# An antibody interface on ribosomal protein uL29

An arginine near the N-terminus of archaeal large ribosomal subunit protein uL29, our target, lies beside a C-terminal helix that mixes charged and hydrophobic side chains. The binder is an antibody Fv that spans both.

Target sequence: MPILRMSQIREMSREDQERRLEEFRTELSKVKTMIKAGGSIENPGRVKALKKTIARVLTVMREEELAS

Starting Fv: VH: QVQLVQSGAEVKKPGSSVKVSCKASGGTFSTSWIHWVRQAPGQGLEWMGGIFVGFDDTDYNQRFKGRVTITADESTSTAYMELSSLRSEDTAVYYCARPIYDEYTQSIWAYWGQGTLVTVSS VL: DIVMTQTPLSLSVTPGQPASISCRSSQSLSSEKKITYVHWYLQKPGQSPQLLIYFGSKRFSGVPDRFSGSGSGTDFTLKISRVEAEDVGVYYCMQGWSDPITFGQGTKLEIK

Predicted complex (target, then binder):
């Protein structure tokens, strides 16, 4: 399941969408760094949810660009 | 140029499964949505579900929950829709569709496959 | 589920005359940013659907300018200023607002 639904993302300002996107990308990068350092993924469902949410934020942002 | 080419027509018995393929060319497969829509004879369009290929992110119409599985294979640029526990009511043309851009668009389906007729008869 | 209701379900038009197809949704499809998540398709006989109009009013590449879309909130309209023989087929509105994605019932356009 994604962390945010499409409807929630559509209600955000572009500034909030960009901020949340950066937060999710940073969290995903931290998890990838932990794996490279020999750590294990404690919550593999979280990685999948982060990826889904990043894709959905980018989808809404792109559709809003196409509509303008 | 984006093209979607689907597998050929199939005749199936009730209770069996069908897996329809949709091979994409052109654009970037890993960052695109692929959607599946069916159309029973003489009827309208019914969305079945879709997949965002690169993240294996699937959405399903709850009407098909438990019977539809949508997957993708990036190495062959091919999406699949599998419908299980087939009934005669599942006789339809099955289409795959792809958004107007190959990056993160979901709902503006500019590119459609040619359709795959699946006939379910005893 | 968002119900999309088209009227009329069938339309017979003399060539060169205008046609208008209405689509109503069971809830608003326009965001607070004024984006309307309604798309229009034409399915010509024996063919796959083809995109005509997206986001309520934008024409897809290659679609003649005699096709136009308008509306917001819950009421949307597709207009053909001068119907031609190649316009025959079934027209569908579609909402891209929320899951499940849903279509109107279709409007069959014929030449009389």

All structures and binding outcomes here come from a predictive model, not from measurement. Numbering is sequential along each chain. Binder residues are marked VH or VL, and unmarked residues are the target's. Each variant is made from and compared with the parent sequence, the best design up to that point.

## Around R10 and along the helix

VL Y37 rests against target R10. Say we mutate Y to D at position 37 of VL. Gain, loss, or no real change in predicted binding?

No real change, so the parent sequence stays. The aspartate forms a salt bridge with R10 but sits near the negative E63, and these effects may cancel.

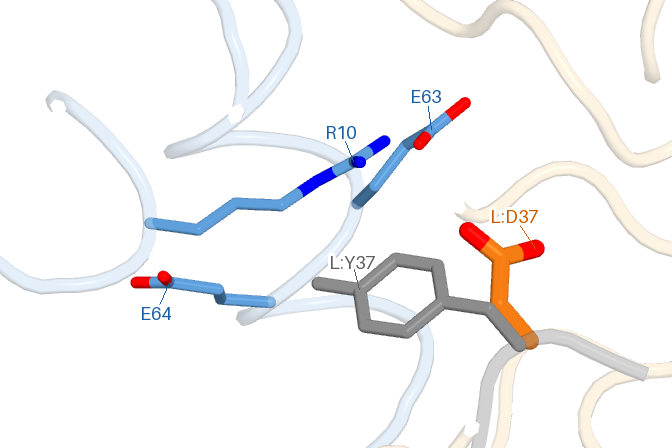
Y to D at VL position 37, with the old side chain gray, the new one orange, and target R10, E63 and E64 blue. In every panel, a dashed line is a polar contact in that particular model; the text counts only contacts that most of the models share.

VH Q106, in CDR-H3, only grazes M6, T59 and E63. Would you expect Q to K at position 106 to loosen the binder's hold?

No, the modelled hold tightens, and this becomes the parent sequence. The lysine lies near R56, another positive charge, so the contacts do not explain the gain.

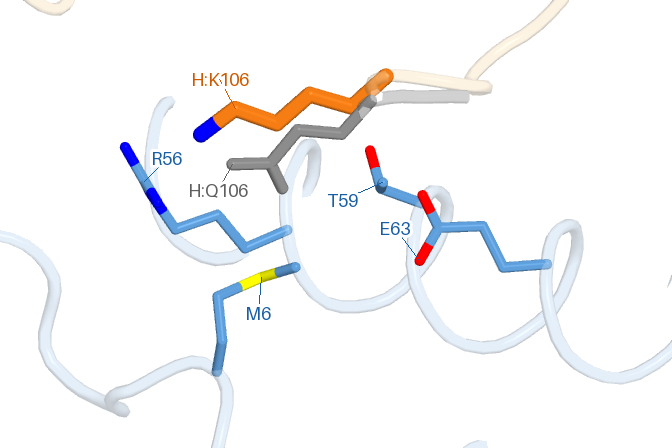
Q to K at VH position 106, with target M6, R56, T59 and E63.

VH F55 covers K51, I54 and A55, while VH Y104 touches L58 and hydrogen bonds through its backbone to T59. VL K33 pairs with E64 and bonds to the M12 backbone. Is combining F to E at VH position 55, Y to M at VH position 104 and K to H at VL position 33 predicted to strengthen or weaken binding?

It is predicted to weaken it greatly, and the variant is dropped. No reliable binding arrangement emerges. Losing aromatic packing and a charge pair is a plausible cause, but no single mutation can be blamed.

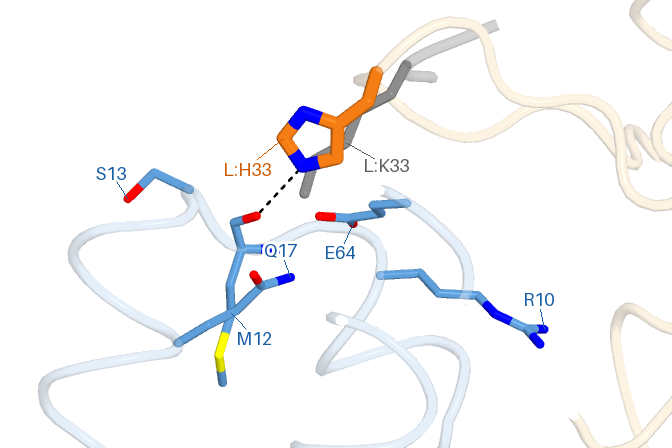
K to H at VL position 33, with target R10, M12 and E64.

VH D57 makes a salt bridge with K52, VH Y101 leans on L66, and framework residue VL Y54 just brushes L66. True or false: D to L at VH position 57, Y to F at VH position 101 and Y to I at VL position 54 would together cost some binding.

False; predicted binding improves, and all three enter the parent sequence. VH L57 lies against K52, VH F101 keeps L66, and VL I54 makes no lasting contact. VL K58 gains a hydrogen bond to the L66 backbone. R56 loses its salt bridge with VH D59 but no longer lies near VH K106. Leucine may suit the hydrocarbon stem of K52, though its contribution is not isolated.

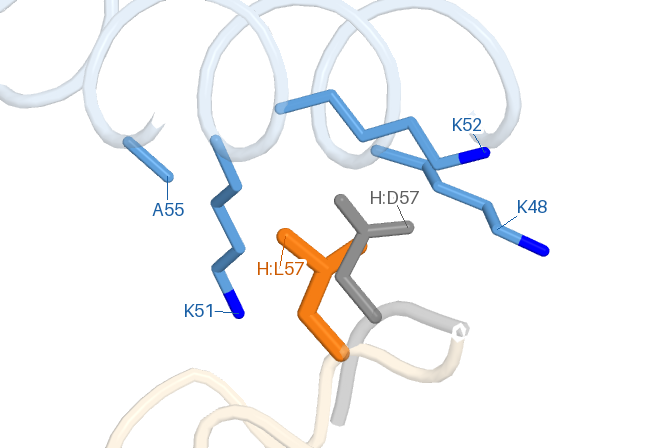
D to L at VH position 57, with target K48, K51, K52 and A55.

## The VL loops and CDR-H2

VL Y37 still lies against R10. Say we mutate Y to F at position 37. Gain, loss, or no real change?

A predicted loss, so tyrosine stays. The ring still meets R10, but VL K33 loses its hydrogen bond to the R10 backbone, and VH D59 its salt bridge with K52. The hydroxyl may help seat the ring and its loop.

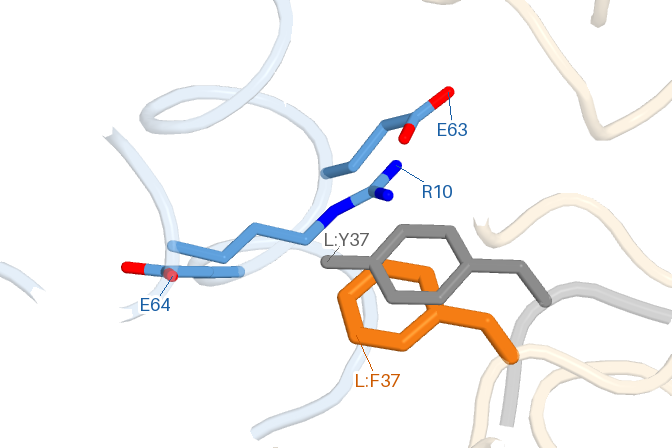
Y to F at VL position 37, with target R10, E63 and E64.

VH F55, in CDR-H2, contacts K51 and I54. Would you expect F to Y at position 55 to loosen the hold?

No, the computed hold is about the same, and the parent sequence stands. Tyrosine keeps K51 but not I54, suggesting that either ring serves here.

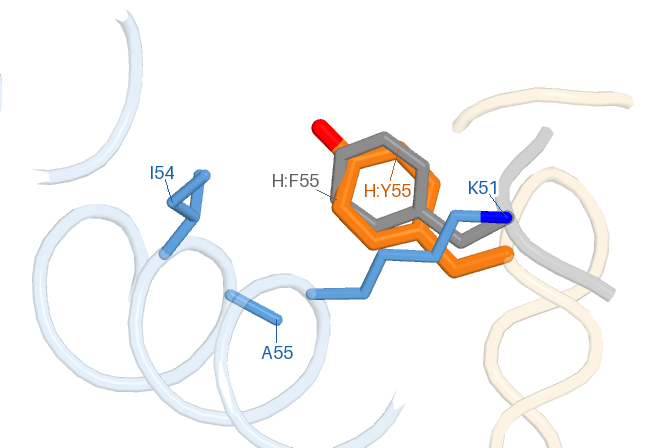
F to Y at VH position 55, with target K51, I54 and A55.

Return to VL Y37 and its contact with R10. Is Y to E at position 37 predicted to strengthen or weaken binding?

It is predicted to weaken it sharply and is not kept. Like aspartate, glutamate pairs with R10 near E63. Elsewhere, VH F55 loses I54 and VH F101 loses L66, while VH I100 reaches L66 and VH D102 pairs with R62. Since aspartate is tolerated in an earlier parent sequence, charge alone seems insufficient to explain this; the longer side chain may shift the interface.

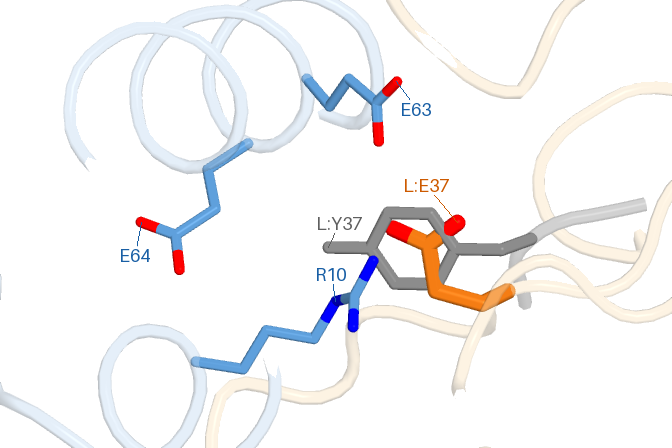
Y to E at VL position 37, with target R10, E63 and E64.

VH S107 hydrogen bonds to E63 through both backbone and side chain, and VL E32 sits near the like-charged E11. True or false: S to N at VH position 107 with E to K at VL position 32 would cost some binding.

False; predicted binding is retained, and the parent sequence is unchanged. VL K32 now touches E11, but VH N107 scarcely reaches E63, and VL K33 and VL G96 lose hydrogen bonds to R10. Relief of repulsion may offset those losses.

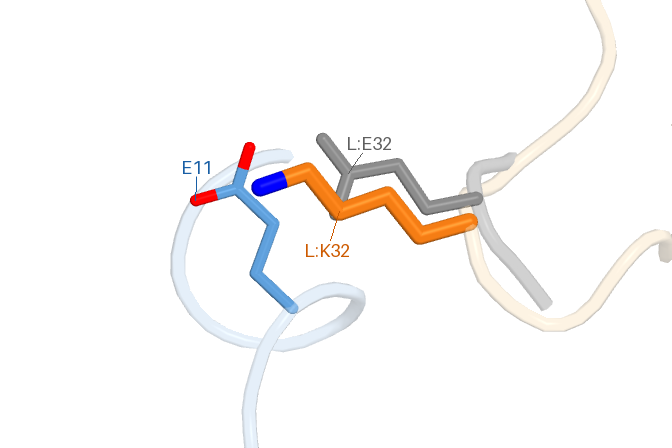
E to K at VL position 32, with target E11.

VL Y37 meets R10, and VL F55, in CDR-L2, spreads over E63, L66 and A67. Say we mutate Y to N at position 37 and F to I at position 55 of VL. Gain, loss, or no real change?

A large predicted loss, and neither is kept. VL N37 hydrogen bonds to E63 but leaves R10, while VL I55 reaches only A67. The smaller side chains probably cover too little surface, though their effects cannot be separated.

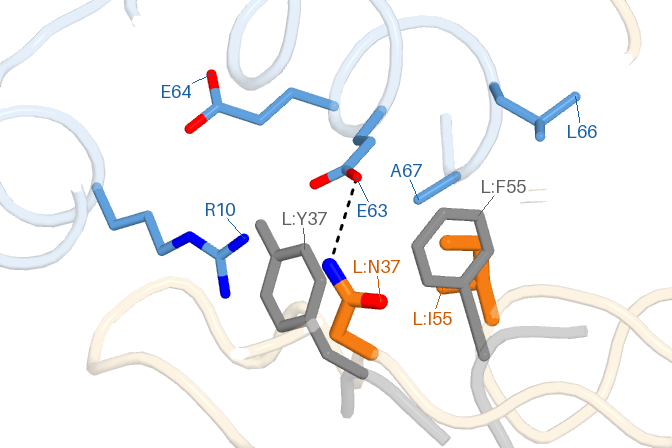
Y to N at VL position 37 and F to I at VL position 55, with target R10, E63, L66 and A67.

## CDR-H3 and the surrounding loops

VH T58 skims K52, and VH Y104 contacts L58 and T59. Would you expect T to N at position 58 with Y to F at position 104, both in VH, to loosen the hold?

No, the predicted hold is essentially unchanged, and the parent sequence stays. VH N58 remains peripheral. VH F104 keeps the L58 packing and the backbone bond to T59, neither of which appears to need a hydroxyl on the ring.

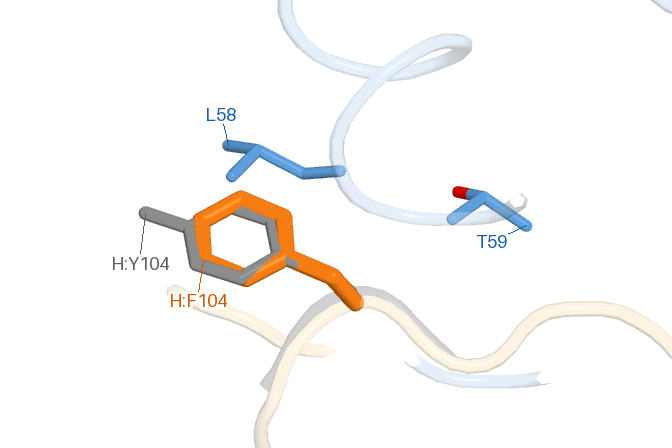
Y to F at VH position 104, with target L58 and T59.

VH E103 has only a glancing contact with R62. Is E to K at position 103 predicted to strengthen or weaken binding?

Neither; predicted binding stays about the same, and glutamate remains. Lysine also hardly meets R62, which may be why reversing the charge matters little.

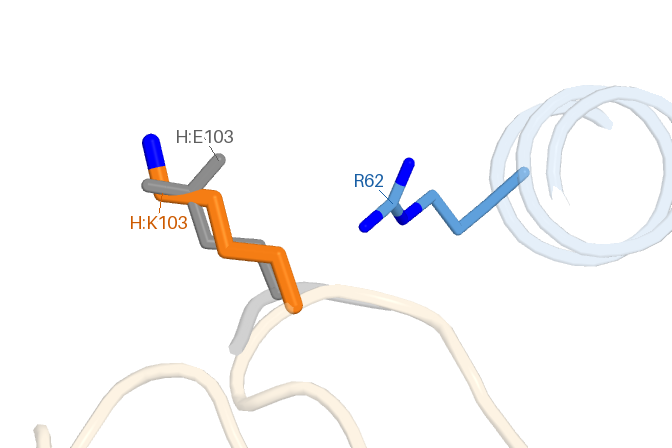
E to K at VH position 103, with target R62.

VH Y104 contacts L58 and T59, VL Y37 touches R10, and VL K58 bonds to the backbone of L66 and S68. True or false: Y to I at VH position 104, Y to Q at VL position 37 and K to H at VL position 58 would together cost binding.

True, much of the predicted binding is lost, and the variant is dropped. The modelled complex is too uncertain to read contacts from. Removing both rings may contribute, as may losing the lysine's reach.

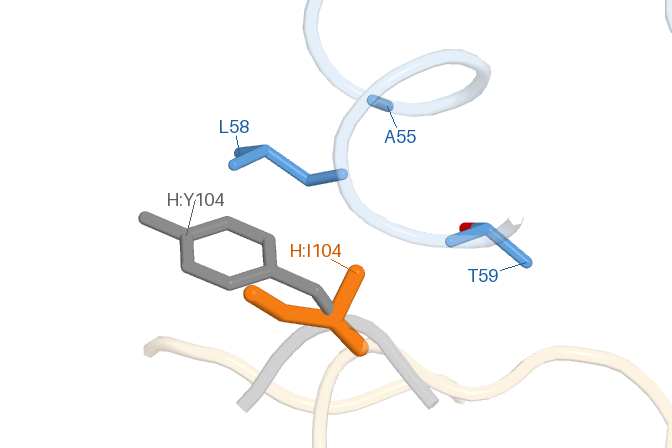
Y to I at VH position 104, with target A55, L58 and T59.

VH D102 has no stable target contact, VH Y104 meets L58 and T59, and VL E32 lies near E11. Say we combine D to E at VH position 102, Y to F at VH position 104 and E to K at VL position 32. Gain, loss, or no real change?

No real change is predicted, so none is carried forward. VH E102 stays unengaged, VH F104 covers A55, L58 and T59, and VL K32 forms a salt bridge with E11. The contacts do not explain why these additions bring no gain.

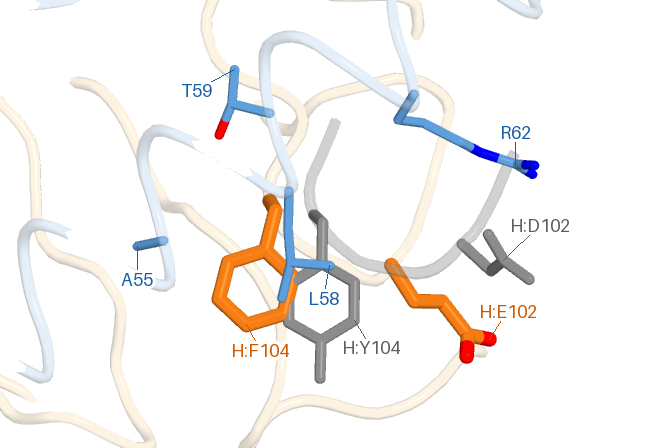
D to E at VH position 102 and Y to F at VH position 104, with target A55, L58, T59 and R62.

VL Y37 rests on R10, and the backbone of VL G96, in CDR-L3, hydrogen bonds to it. Would you expect Y to F at position 37 with G to E at position 96, both in VL, to loosen the hold?

Yes, the modelled hold loosens greatly, and both are discarded. The R10 contacts persist and VL F37 also touches E63, but VL E96 brings a negative charge close to E63. That repulsion plausibly adds to the cost of the phenylalanine alone.

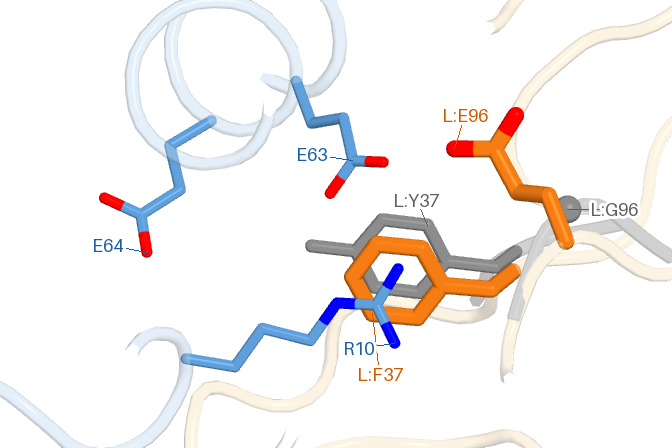
Y to F at VL position 37 and G to E at VL position 96, with target R10, E63 and E64.

VH F52 makes no consistent contact, and VH F101 leans on L66. Is F to L at position 52 with F to D at position 101, both in VH, predicted to strengthen or weaken binding?

It is predicted to strengthen it, and both join the parent sequence. VH L52 settles on A55, and VH D101 and VH E103 both form salt bridges with R62. Pairing that arginine may be worth more than the L66 contact, though the leucine could share the credit.

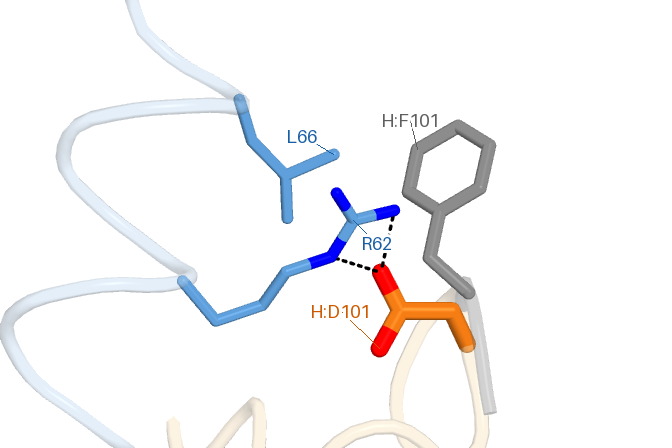
F to D at VH position 101, with target R62 and L66.

VH F55 covers K51, I54 and A55, VL I35 touches E64 and A67, and VL G56 has no regular contact. True or false: F to Y at VH position 55, I to R at VL position 35 and G to L at VL position 56 would together cost binding.

True, predicted binding falls, and the parent sequence stands. VH Y55 loses I54, VL R35 loses E64, and VL L56 finds no partner. Since the tyrosine alone is neutral in an earlier parent sequence, the VL mutations are the likelier cause.

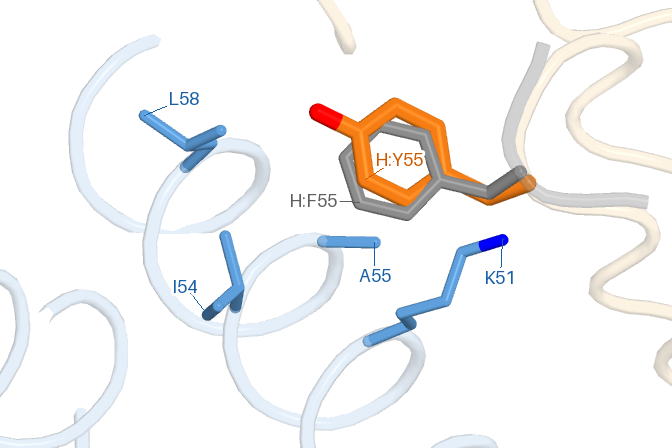
F to Y at VH position 55, with target K51, I54, A55 and L58.

## The whole interface

The best design carries VH L52, VH L57, VH D101, VH K106 and VL I54. It is predicted to bind far better than the start, with moderate confidence in the modelled interface.

Final Fv: VH: QVQLVQSGAEVKKPGSSVKVSCKASGGTFSTSWIHWVRQAPGQGLEWMGGILVGFDLTDYNQRFKGRVTITADESTSTAYMELSSLRSEDTAVYYCARPIDDEYTKSIWAYWGQGTLVTVSS VL: DIVMTQTPLSLSVTPGQPASISCRSSQSLSSEKKITYVHWYLQKPGQSPQLLIIFGSKRFSGVPDRFSGSGSGTDFTLKISRVEAEDVGVYYCMQGWSDPITFGQGTKLEIK

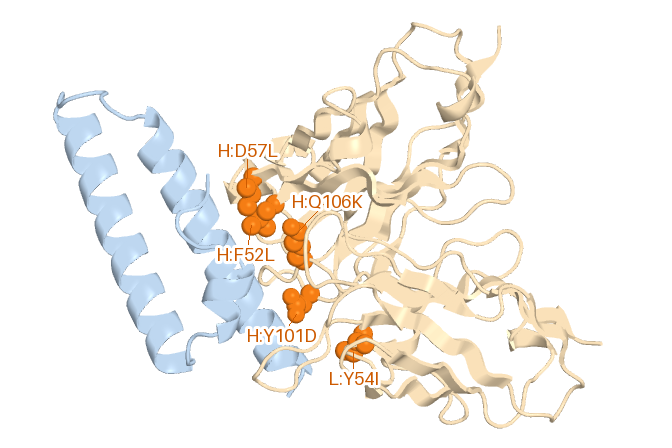
The final complex, with the target pale blue, the binder pale orange, and side chains that differ from the start as orange spheres.

Along the helix from K51 to T59, the predictions favor nonpolar packing: leucines at VH positions 52 and 57, each tested only alongside other mutations, and either F or Y at VH positions 55 and 104. They also favor a design in which VH D101 and VH E103 pair with R62 and, for unclear reasons, lysine at VH position 106.

At the helix end, the favored design packs VL I35 and VL F55 around A67, pairs VL K33 with E64, and bonds VL K58 to the target backbone. R10 is held by VL Y37, VL W97 and the backbone of VL G96.

The predictions argue against F or E at VL position 37, although D is tolerated, and against combinations that remove several aromatic contacts or put an acid at VL position 96. A charge placed beside R10 must also suit its neighbor E63, and a new salt bridge does not by itself improve predicted binding.